# Side-chain changes in a nanobody against a bacterial antibiotic biosynthesis monooxygenase

Target monooxygenase: MTDNVYWVLVANVNEGKQEALRKLASKFVAQTQSELRALAYEWSFSDDASRLHIYERYTDSEAALAHLAKVGPVLGELLALVTPVRLDCYGRVSDAFRDATKDLPMVYYTQFDGFTR

Starting nanobody: QVQLQESGGGLVQAGGSLRLSCAASGRTFIISIMGWFRKAPGKEREFVAAITTRSGSTYYADSVKGRFAFSRDNAKNTVYLQMNSLKPEDTAVYYCVALVWALGITVDEDLYNYWGQGTQVTVSS

Predicted complex (target, then binder):
């Protein structure tokens, strides 16, 4: 079992905002590359670019919280371009992580089988 | 998409009380924070109070702290602002607001995603 914390952020792309979103994604990706404990940070469009998925994976709850503290102040830039759909979180998250994310519409999933290499 | 409907405004004498209500409909599960801003004639819009929809934490502007109390009814997707000891300077249009995907309450009006139409509160001397 891993201590990794990971989630998928799902949002609809606001009409006409795909190019602005690509530019914003480049900025967030560049900033997040310096976080050595961020194991995955992947922004993906659906085929028609109407829907955004952001897959993020961190070594543990502490790393995930550090990332949230860094992006929290600038999250409004993303929310101007997209309409939130859901936020699904995976891993054995700490009590501190649950407390810090308690007001997000985050749904927590506990693994019951499977592996990560 | 979220819609907000305010109610409970009106005319009240100084020292009196009113309870504002804001009912949310639509995709309400994405809402992290609900709150109130107000706009008085000749003044800029200002933050009044907010509540986190899941944990129930509240934050109040200094001008209303101790006089206004926030509460919620999650079964009805409704928040309430009990306004006590009202003063003429509380006269304003009160706007219900909602912020989605937030970690904590903010006083920055530009960050709030959804706004109601407003309800008039008038406090006579």
């Amino acid at each position: 079992m891993t201590d990794n914390v990971y989630w998928v952020l799902v949002a609809n792309v606001n009409e006409g905002k795909q190019e602005a979103l690509r530019k914003l994604a480049s900025k967030f990706v560049a900033q997040t590359q310096s976080e050595l404990r961020a194991l995955a940070y992947e922004w993906s469009f659906s085929d028609d670019a109407s829907r955004l998925h952001i897959y993020e994976r961190y070594t543990d709850s502490e790393a995930a919280l550090a990332h949230l503290a860094k992006v929290g102040p600038v999250l409004g830039e993303l929310l101007a371009l997209v309409t939130p759909v859901r936020l699904d979180c995976y891993g054995r998250v700490s009590d501190a992580f649950r407390d810090a994310t308690k007001d997000l519409p985050m749904v927590y999933y506990t693994q019951f089988d499977g592996f990560t290499r | 998409q979220v819609q907000l409907q305010e109610s409970g405004g009106g005319l009240v004498q100084a020292g009196g009380s009113l309870r504002l209500s804001c009912a949310a409909s639509g995709r309400t599960f994405i809402i992290s924070i609900m709150g109130w801003f107000r706009k008085a004639p000749g003044k800029e819009r200002e933050f009044v109070a907010a509540i986190t929809t899941r944990s129930g934490s509240t934050y109040y502007a200094d001008s209303v702290k101790g006089r206004f109390a926030f509460s919620r009814d999650n079964a009805k997707n409704t928040v309430y602002l009990q306004m006590n000891s009202l003063k003429p300077e509380d006269t304003a249009v009160y706007y219900c607001v909602a912020l989605v995907w937030a970690l904590g309450i903010t006083v920055d009006e530009d960050l709030y995603n959804y706004w109601g139409q407003g309800t008039q509160v008038t406090v006579s001397s």

The site combined target helices (L68, L79), strands (L9, P84 to R86) and a loop (K102 to P105). In the binder's CDR1, R27 hydrogen-bonded to the target's P84 backbone, and F29 lay against target V85. Binder S32 and the CDR2 residues T52, R54 and S55 converged on target D103. In CDR3, W101 rested against target L9, L79, P84, R86 and P105, while L103 met target L68 and L104.

Numbering is sequential along each chain and follows no antibody scheme. All structures and binding outcomes here were computed, and none was measured. Each mutant was made from, and compared with, the best design so far, called the template.

## 1. Positions 29 and 52

Changing F to Q at position 29 and T to I at position 52 gave a large predicted loss of binding. The original residues had contacted target V85 and D103, respectively. Losing a ring beside valine, or a hydroxyl beside aspartate, may have been costly, but the mutant could not be placed reliably.

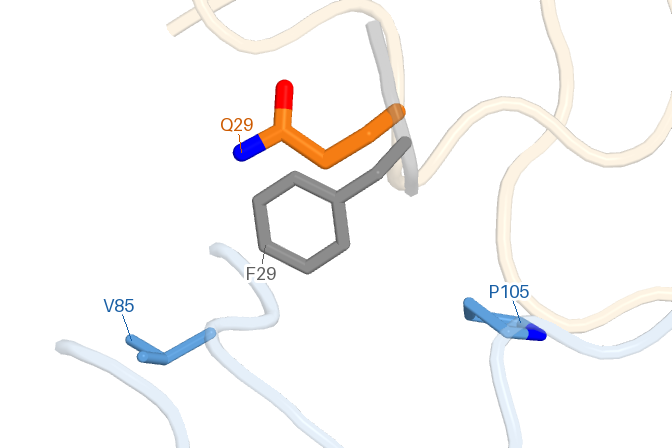
F to Q at position 29 near target V85 and P105, with the old side chain gray, the new one orange and target residues blue. The close-ups each come from a single predicted structure, whose polar contacts are dashed; the text counts only contacts that most of the models share.

## 2. Positions 55, 103 and 111

Together, S to D at position 55, L to M at position 103 and L to G at position 111 were predicted to diminish binding sharply. Binder S55 had hydrogen-bonded to target D103, so an aspartate there might have been repelled. No dependable structure was available to separate this from the CDR3 changes.

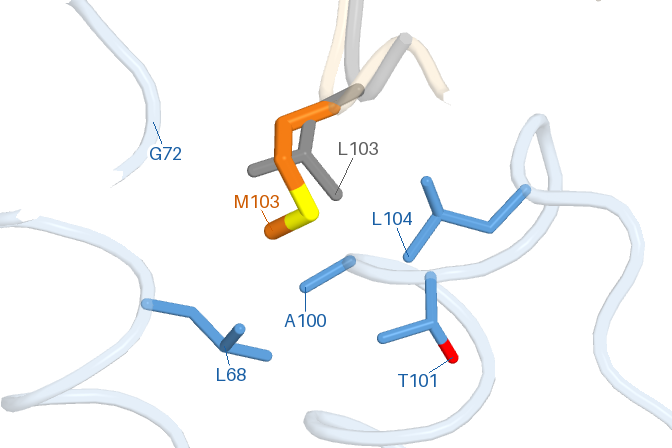
L to M at position 103, with target L68, T101 and L104.

## 3. Positions 27, 52 and 103

This mutant carried R to E at position 27, T to V at position 52 and L to K at position 103, and showed a large predicted loss. Its placement was uncertain. Lysine plausibly brought charge against target L68 and L104, while valine removed the hydroxyl near target D103.

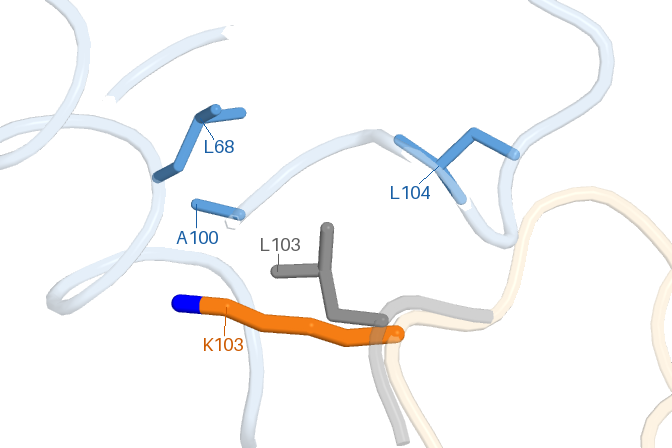
L to K at position 103, with target L68, A100 and L104.

## 4. Positions 27, 32 and 52

The changes R to F at position 27, S to R at position 32 and T to R at position 52 were predicted to diminish binding greatly. Binder S32 had hydrogen-bonded to the backbone of target D103, which T52 also touched. The arginines may have been too bulky despite their complementary charge, although their contacts remained unresolved.

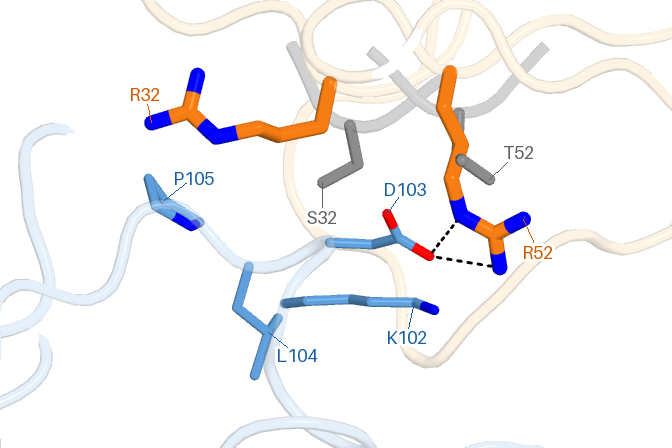
S to R at position 32 and T to R at position 52, with target K102 to P105.

## 5. Positions 29, 100 and 103

Combining F to L at position 29, V to T at position 100 and L to I at position 103 produced a predicted loss. Binder V100 had only grazed target L79, whereas F29 and L103 had settled against hydrophobic side chains. Altered shape or added polarity could have spoiled the fit, but no reliable complex showed which.

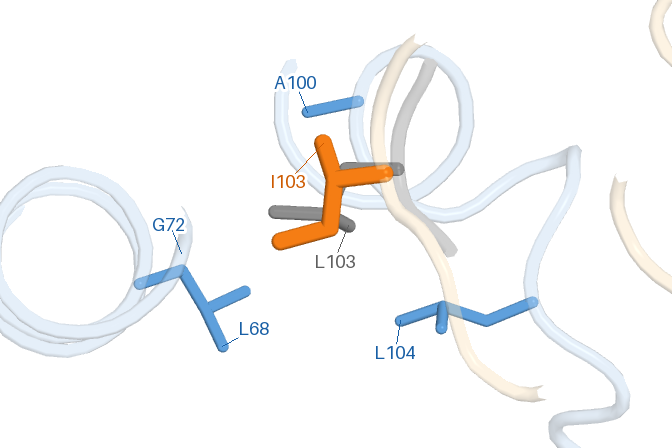
L to I at position 103, with target L68, G72 and L104.

## 6. Positions 29, 52 and 101

With F to Y at position 29, T to D at position 52 and W to F at position 101, the predicted loss was large. The new contacts were uncertain. Aspartate may have been repelled by target D103, and phenylalanine may have covered the surface around target L79 and P84 less well than tryptophan.

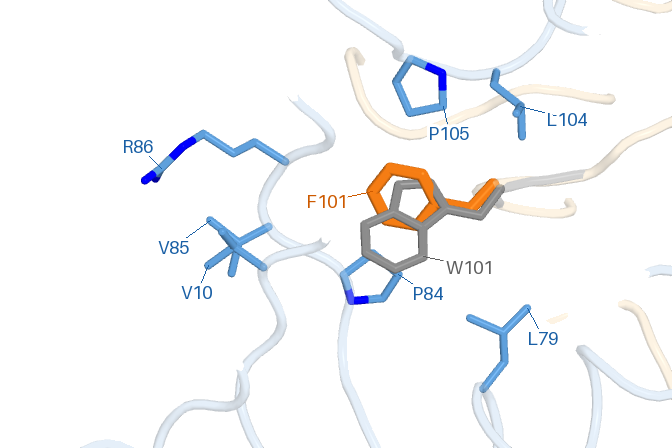
W to F at position 101, laid onto the template's pose, with target L79, P84, R86 and P105.

## 7. Positions 101 and 111

Changing W to M at position 101 and L to Q at position 111 was predicted to boost binding, and this mutant became the template. Binder M101 kept target L79, P84 and P105, gave up L9 and R86, and reached L87. Binder Q111 hydrogen-bonded to the target's P73 backbone, where leucine had made no lasting contact, and binder L103 gained target T101. Either the flexible methionine or the new hydrogen bond could have accounted for the gain.

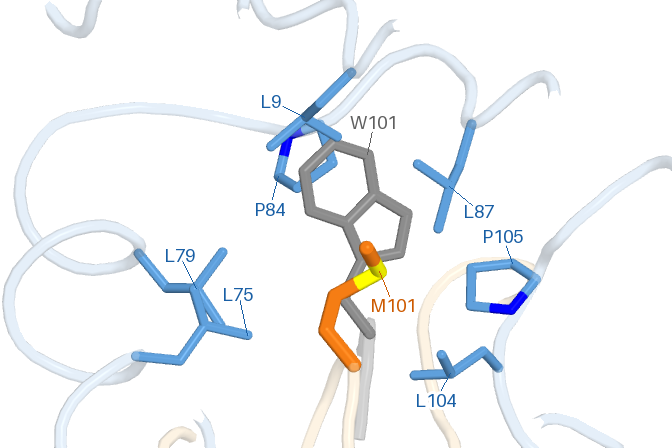
W to M at position 101, with target L79, P84, L87 and P105.

## 8. Positions 29, 101 and 103

The combination of F to L at position 29, M to V at position 101 and L to A at position 103 brought a large predicted loss. Every side chain became smaller, which probably left hydrophobic surface around target V85, L79 and L68 uncovered. The mutant had no well-defined placement to confirm this.

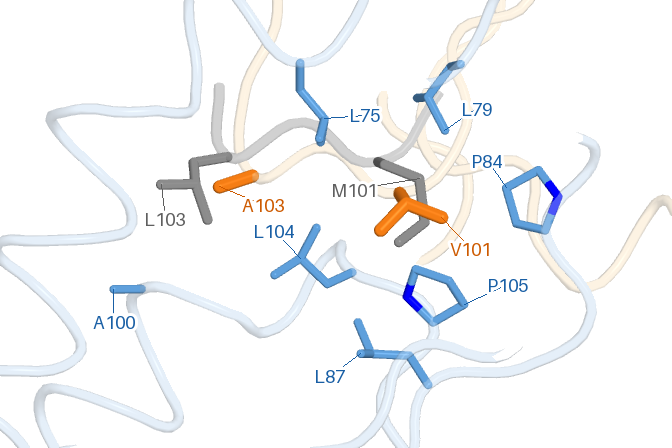
M to V at position 101 and L to A at position 103, with target L79, P84 and L104.

## 9. Positions 30, 33 and 100

Together, I to F at position 30, I to V at position 33 and V to I at position 100 were predicted to boost binding greatly, and all were carried forward. Binder I30 had touched only target P84, whereas F30 also spanned V85 and P105. Binder I100 kept target L79 and added P84, binder F29 shifted from target V85 to P105, and position 33 still made no steady contact. Broader hydrophobic coverage was a likely explanation, though no change was tested alone.

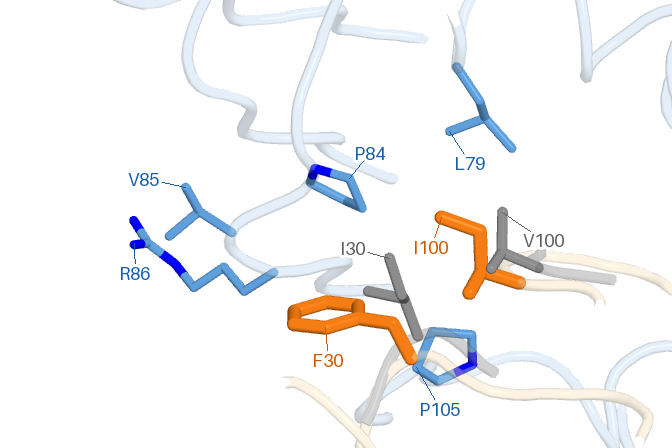
I to F at position 30 and V to I at position 100, with target L79, P84, V85 and P105.

## 10. Positions 29, 57 and 103

Changing F to Y at position 29, S to N at position 57 and L to M at position 103 yielded a predicted gain and a new template. Binder Y29 stayed on target P105, N57 made a new but marginal contact with target K102, and M103 retained target L68 and L104 while losing T101. These contacts did not clearly explain the gain. The same methionine and tyrosine had appeared in mutants 2 and 6, suggesting that those losses arose from the accompanying changes or the earlier template.

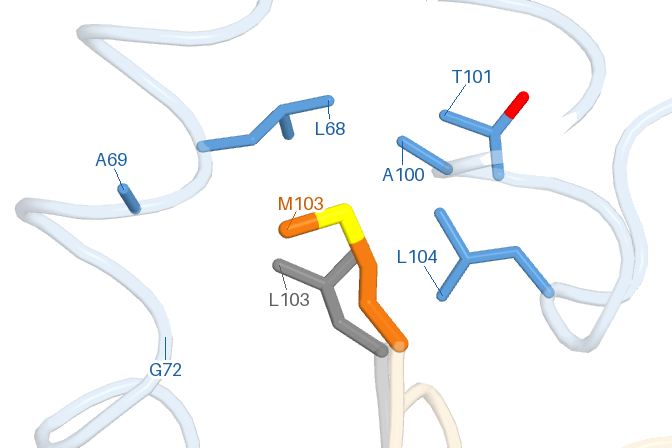
L to M at position 103, with target L68, T101 and L104.

## 11. Positions 32 and 100

The pair S to R at position 32 and I to T at position 100 was predicted to diminish binding sharply. No trustworthy complex emerged. As in mutant 4, arginine may have disrupted serine's hydrogen bond to the target's D103 backbone, while threonine offered target L79 a smaller, more polar partner.

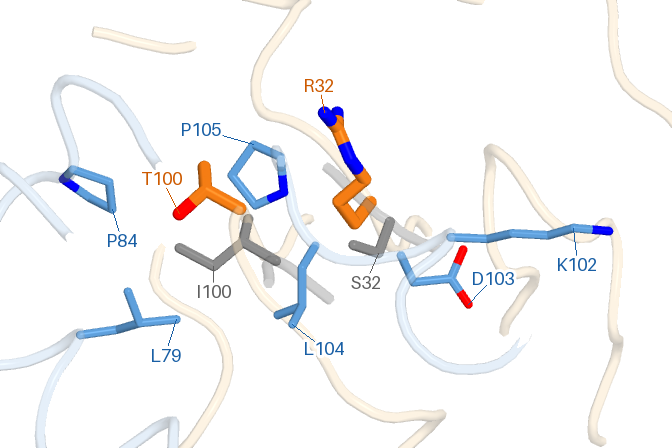
S to R at position 32 and I to T at position 100, with target L79, P84 and D103.

## 12. Positions 27, 30 and 52

For R to K at position 27, F to Y at position 30 and T to I at position 52, the result was a large predicted loss. In the template, R27 lay against target T83, and F30 covered a nonpolar patch that might not accept a hydroxyl. The new contacts were unknown, but isoleucine beside target D103 had also accompanied the loss in mutant 1.

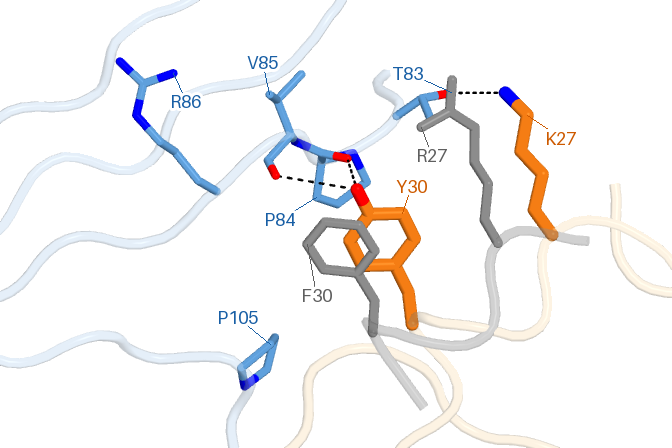
F to Y at position 30 and R to K at position 27, with target T83, P84, V85 and P105.

## 13. Positions 30, 32 and 100

Changing F to W at position 30, S to H at position 32 and I to L at position 100 was predicted to diminish binding greatly. The larger side chains may have crowded target P84, P105 and D103, and leucine may have fitted target L79 differently. Without a reliable placement, these possibilities could not be distinguished.

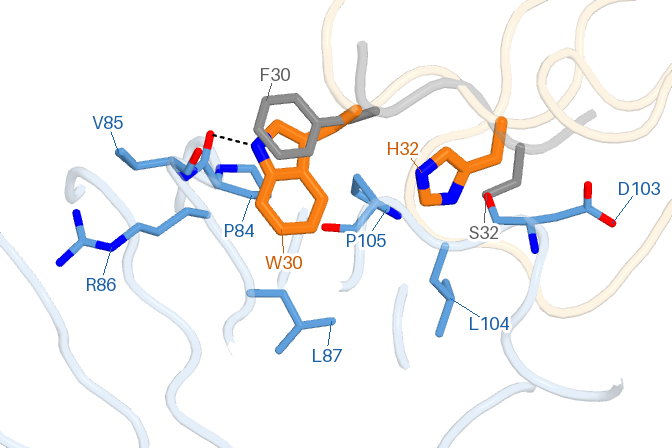
F to W at position 30 and S to H at position 32, with target P84, V85, D103 and P105.

## 14. Positions 54 and 55

Introducing R to Y at position 54 and S to Y at position 55 led to a large predicted loss. Both original residues had hydrogen-bonded to target D103, and together they had covered the loop from K102 to P105. Bulky rings probably could not preserve this arrangement, although their positions were uncertain.

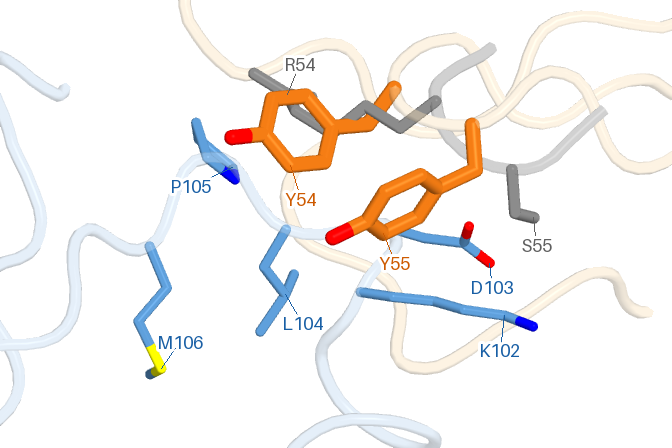
R to Y at position 54 and S to Y at position 55, with target K102 to M106.

## 15. Positions 33, 99 and 103

This mutant combined V to I at position 33, L to A at position 99 and M to L at position 103, and gave a predicted loss. Binder L103 regained target T101, but binder Q111 no longer packed against target P73. Positions 33 and 99 made no steady target contact before or after, so any effect from them was presumably indirect, perhaps through loop shape.

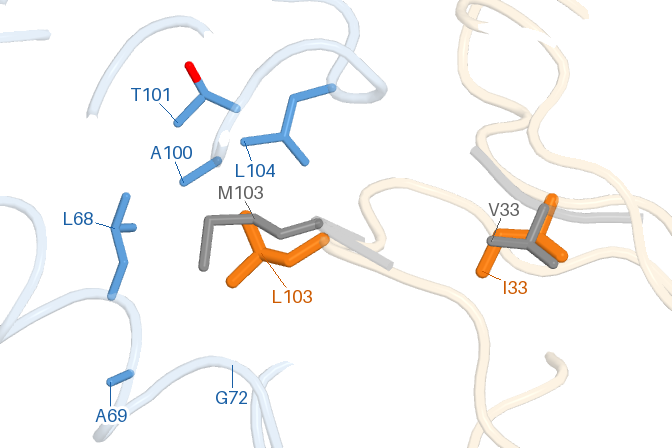
M to L at position 103 and V to I at position 33, with target L68, T101 and L104.

## 16. Positions 29, 100 and 111

The changes Y to D at position 29, I to V at position 100 and Q to E at position 111 were predicted to diminish binding. Binder D29 only brushed target P105, while V100 stayed on target L79. Binder E111 scarcely reached target P73 and lost the hydrogen bond, plausibly because a carboxylate cannot donate one to a backbone carbonyl. New contacts from binder M101 to target L9 and binder M103 to target A100 evidently did not compensate.

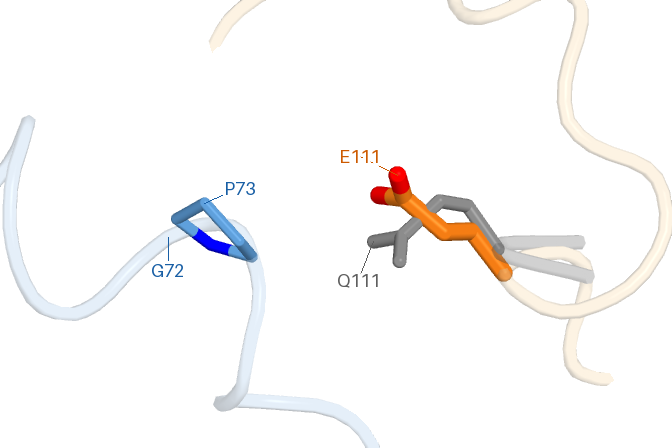
Q to E at position 111, with target G72 and P73.

## 17. Positions 29, 55 and 103

With Y to V at position 29, S to H at position 55 and M to F at position 103, there was a large predicted loss. Binder V29 only grazed target P105, and H55 kept a hydrogen bond to target D103 but lost the one from its own backbone. Binder F103 added target G72, while Q111 stopped packing against target P73. The larger residues may have displaced the binder's loops.

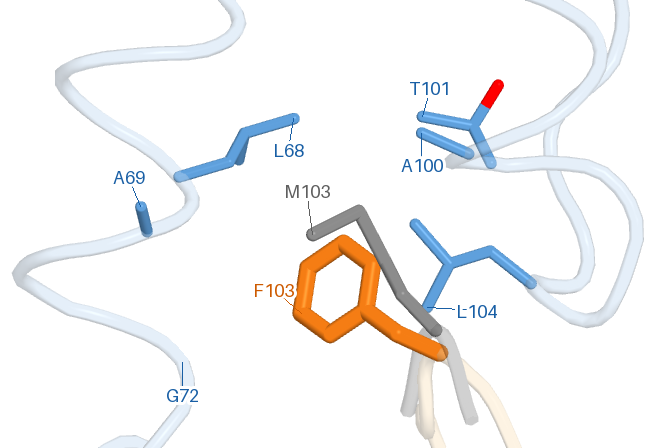
M to F at position 103, with target L68, G72 and L104.

## The resulting design and what the predictions favor

Mutant 10 was the best design overall, accumulating the changes of mutants 7, 9 and 10. It showed a large predicted gain over the starting nanobody, and its interface was modelled with confidence.

Final nanobody: QVQLQESGGGLVQAGGSLRLSCAASGRTYFISVMGWFRKAPGKEREFVAAITTRSGNTYYADSVKGRFAFSRDNAKNTVYLQMNSLKPEDTAVYYCVALIMAMGITVDEDQYNYWGQGTQVTVSS

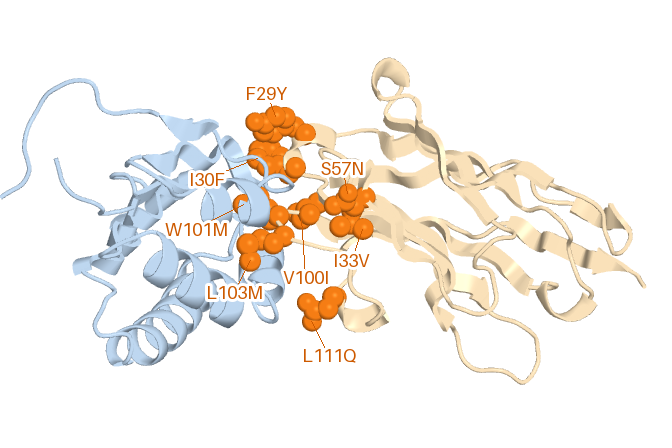
The final complex, with the target pale blue, the binder pale orange and side chains that differ from the start as orange spheres.

Around target D103, the predictions favored keeping small polar side chains at binder positions 32, 52 and 55, with arginine at 54. On the hydrophobic surface, they favored aromatic Y29 and F30 over target P105 and the neighboring strand, I100 and flexible M101 against target L79, and M103 against target L68 and L104. At the edges, binder Q111 supplied a hydrogen bond to target P73, and R27 rested on target T83.

The predictions disfavored mutants that put bulky, acidic or nonpolar residues in place of the small polar ones around target D103, or that shrank or charged the hydrophobic contacts. Extra size alone was not favored either, since W30 and F103 in the binder both accompanied predicted losses. Because every mutant carried several changes, these preferences describe combinations more securely than single residues.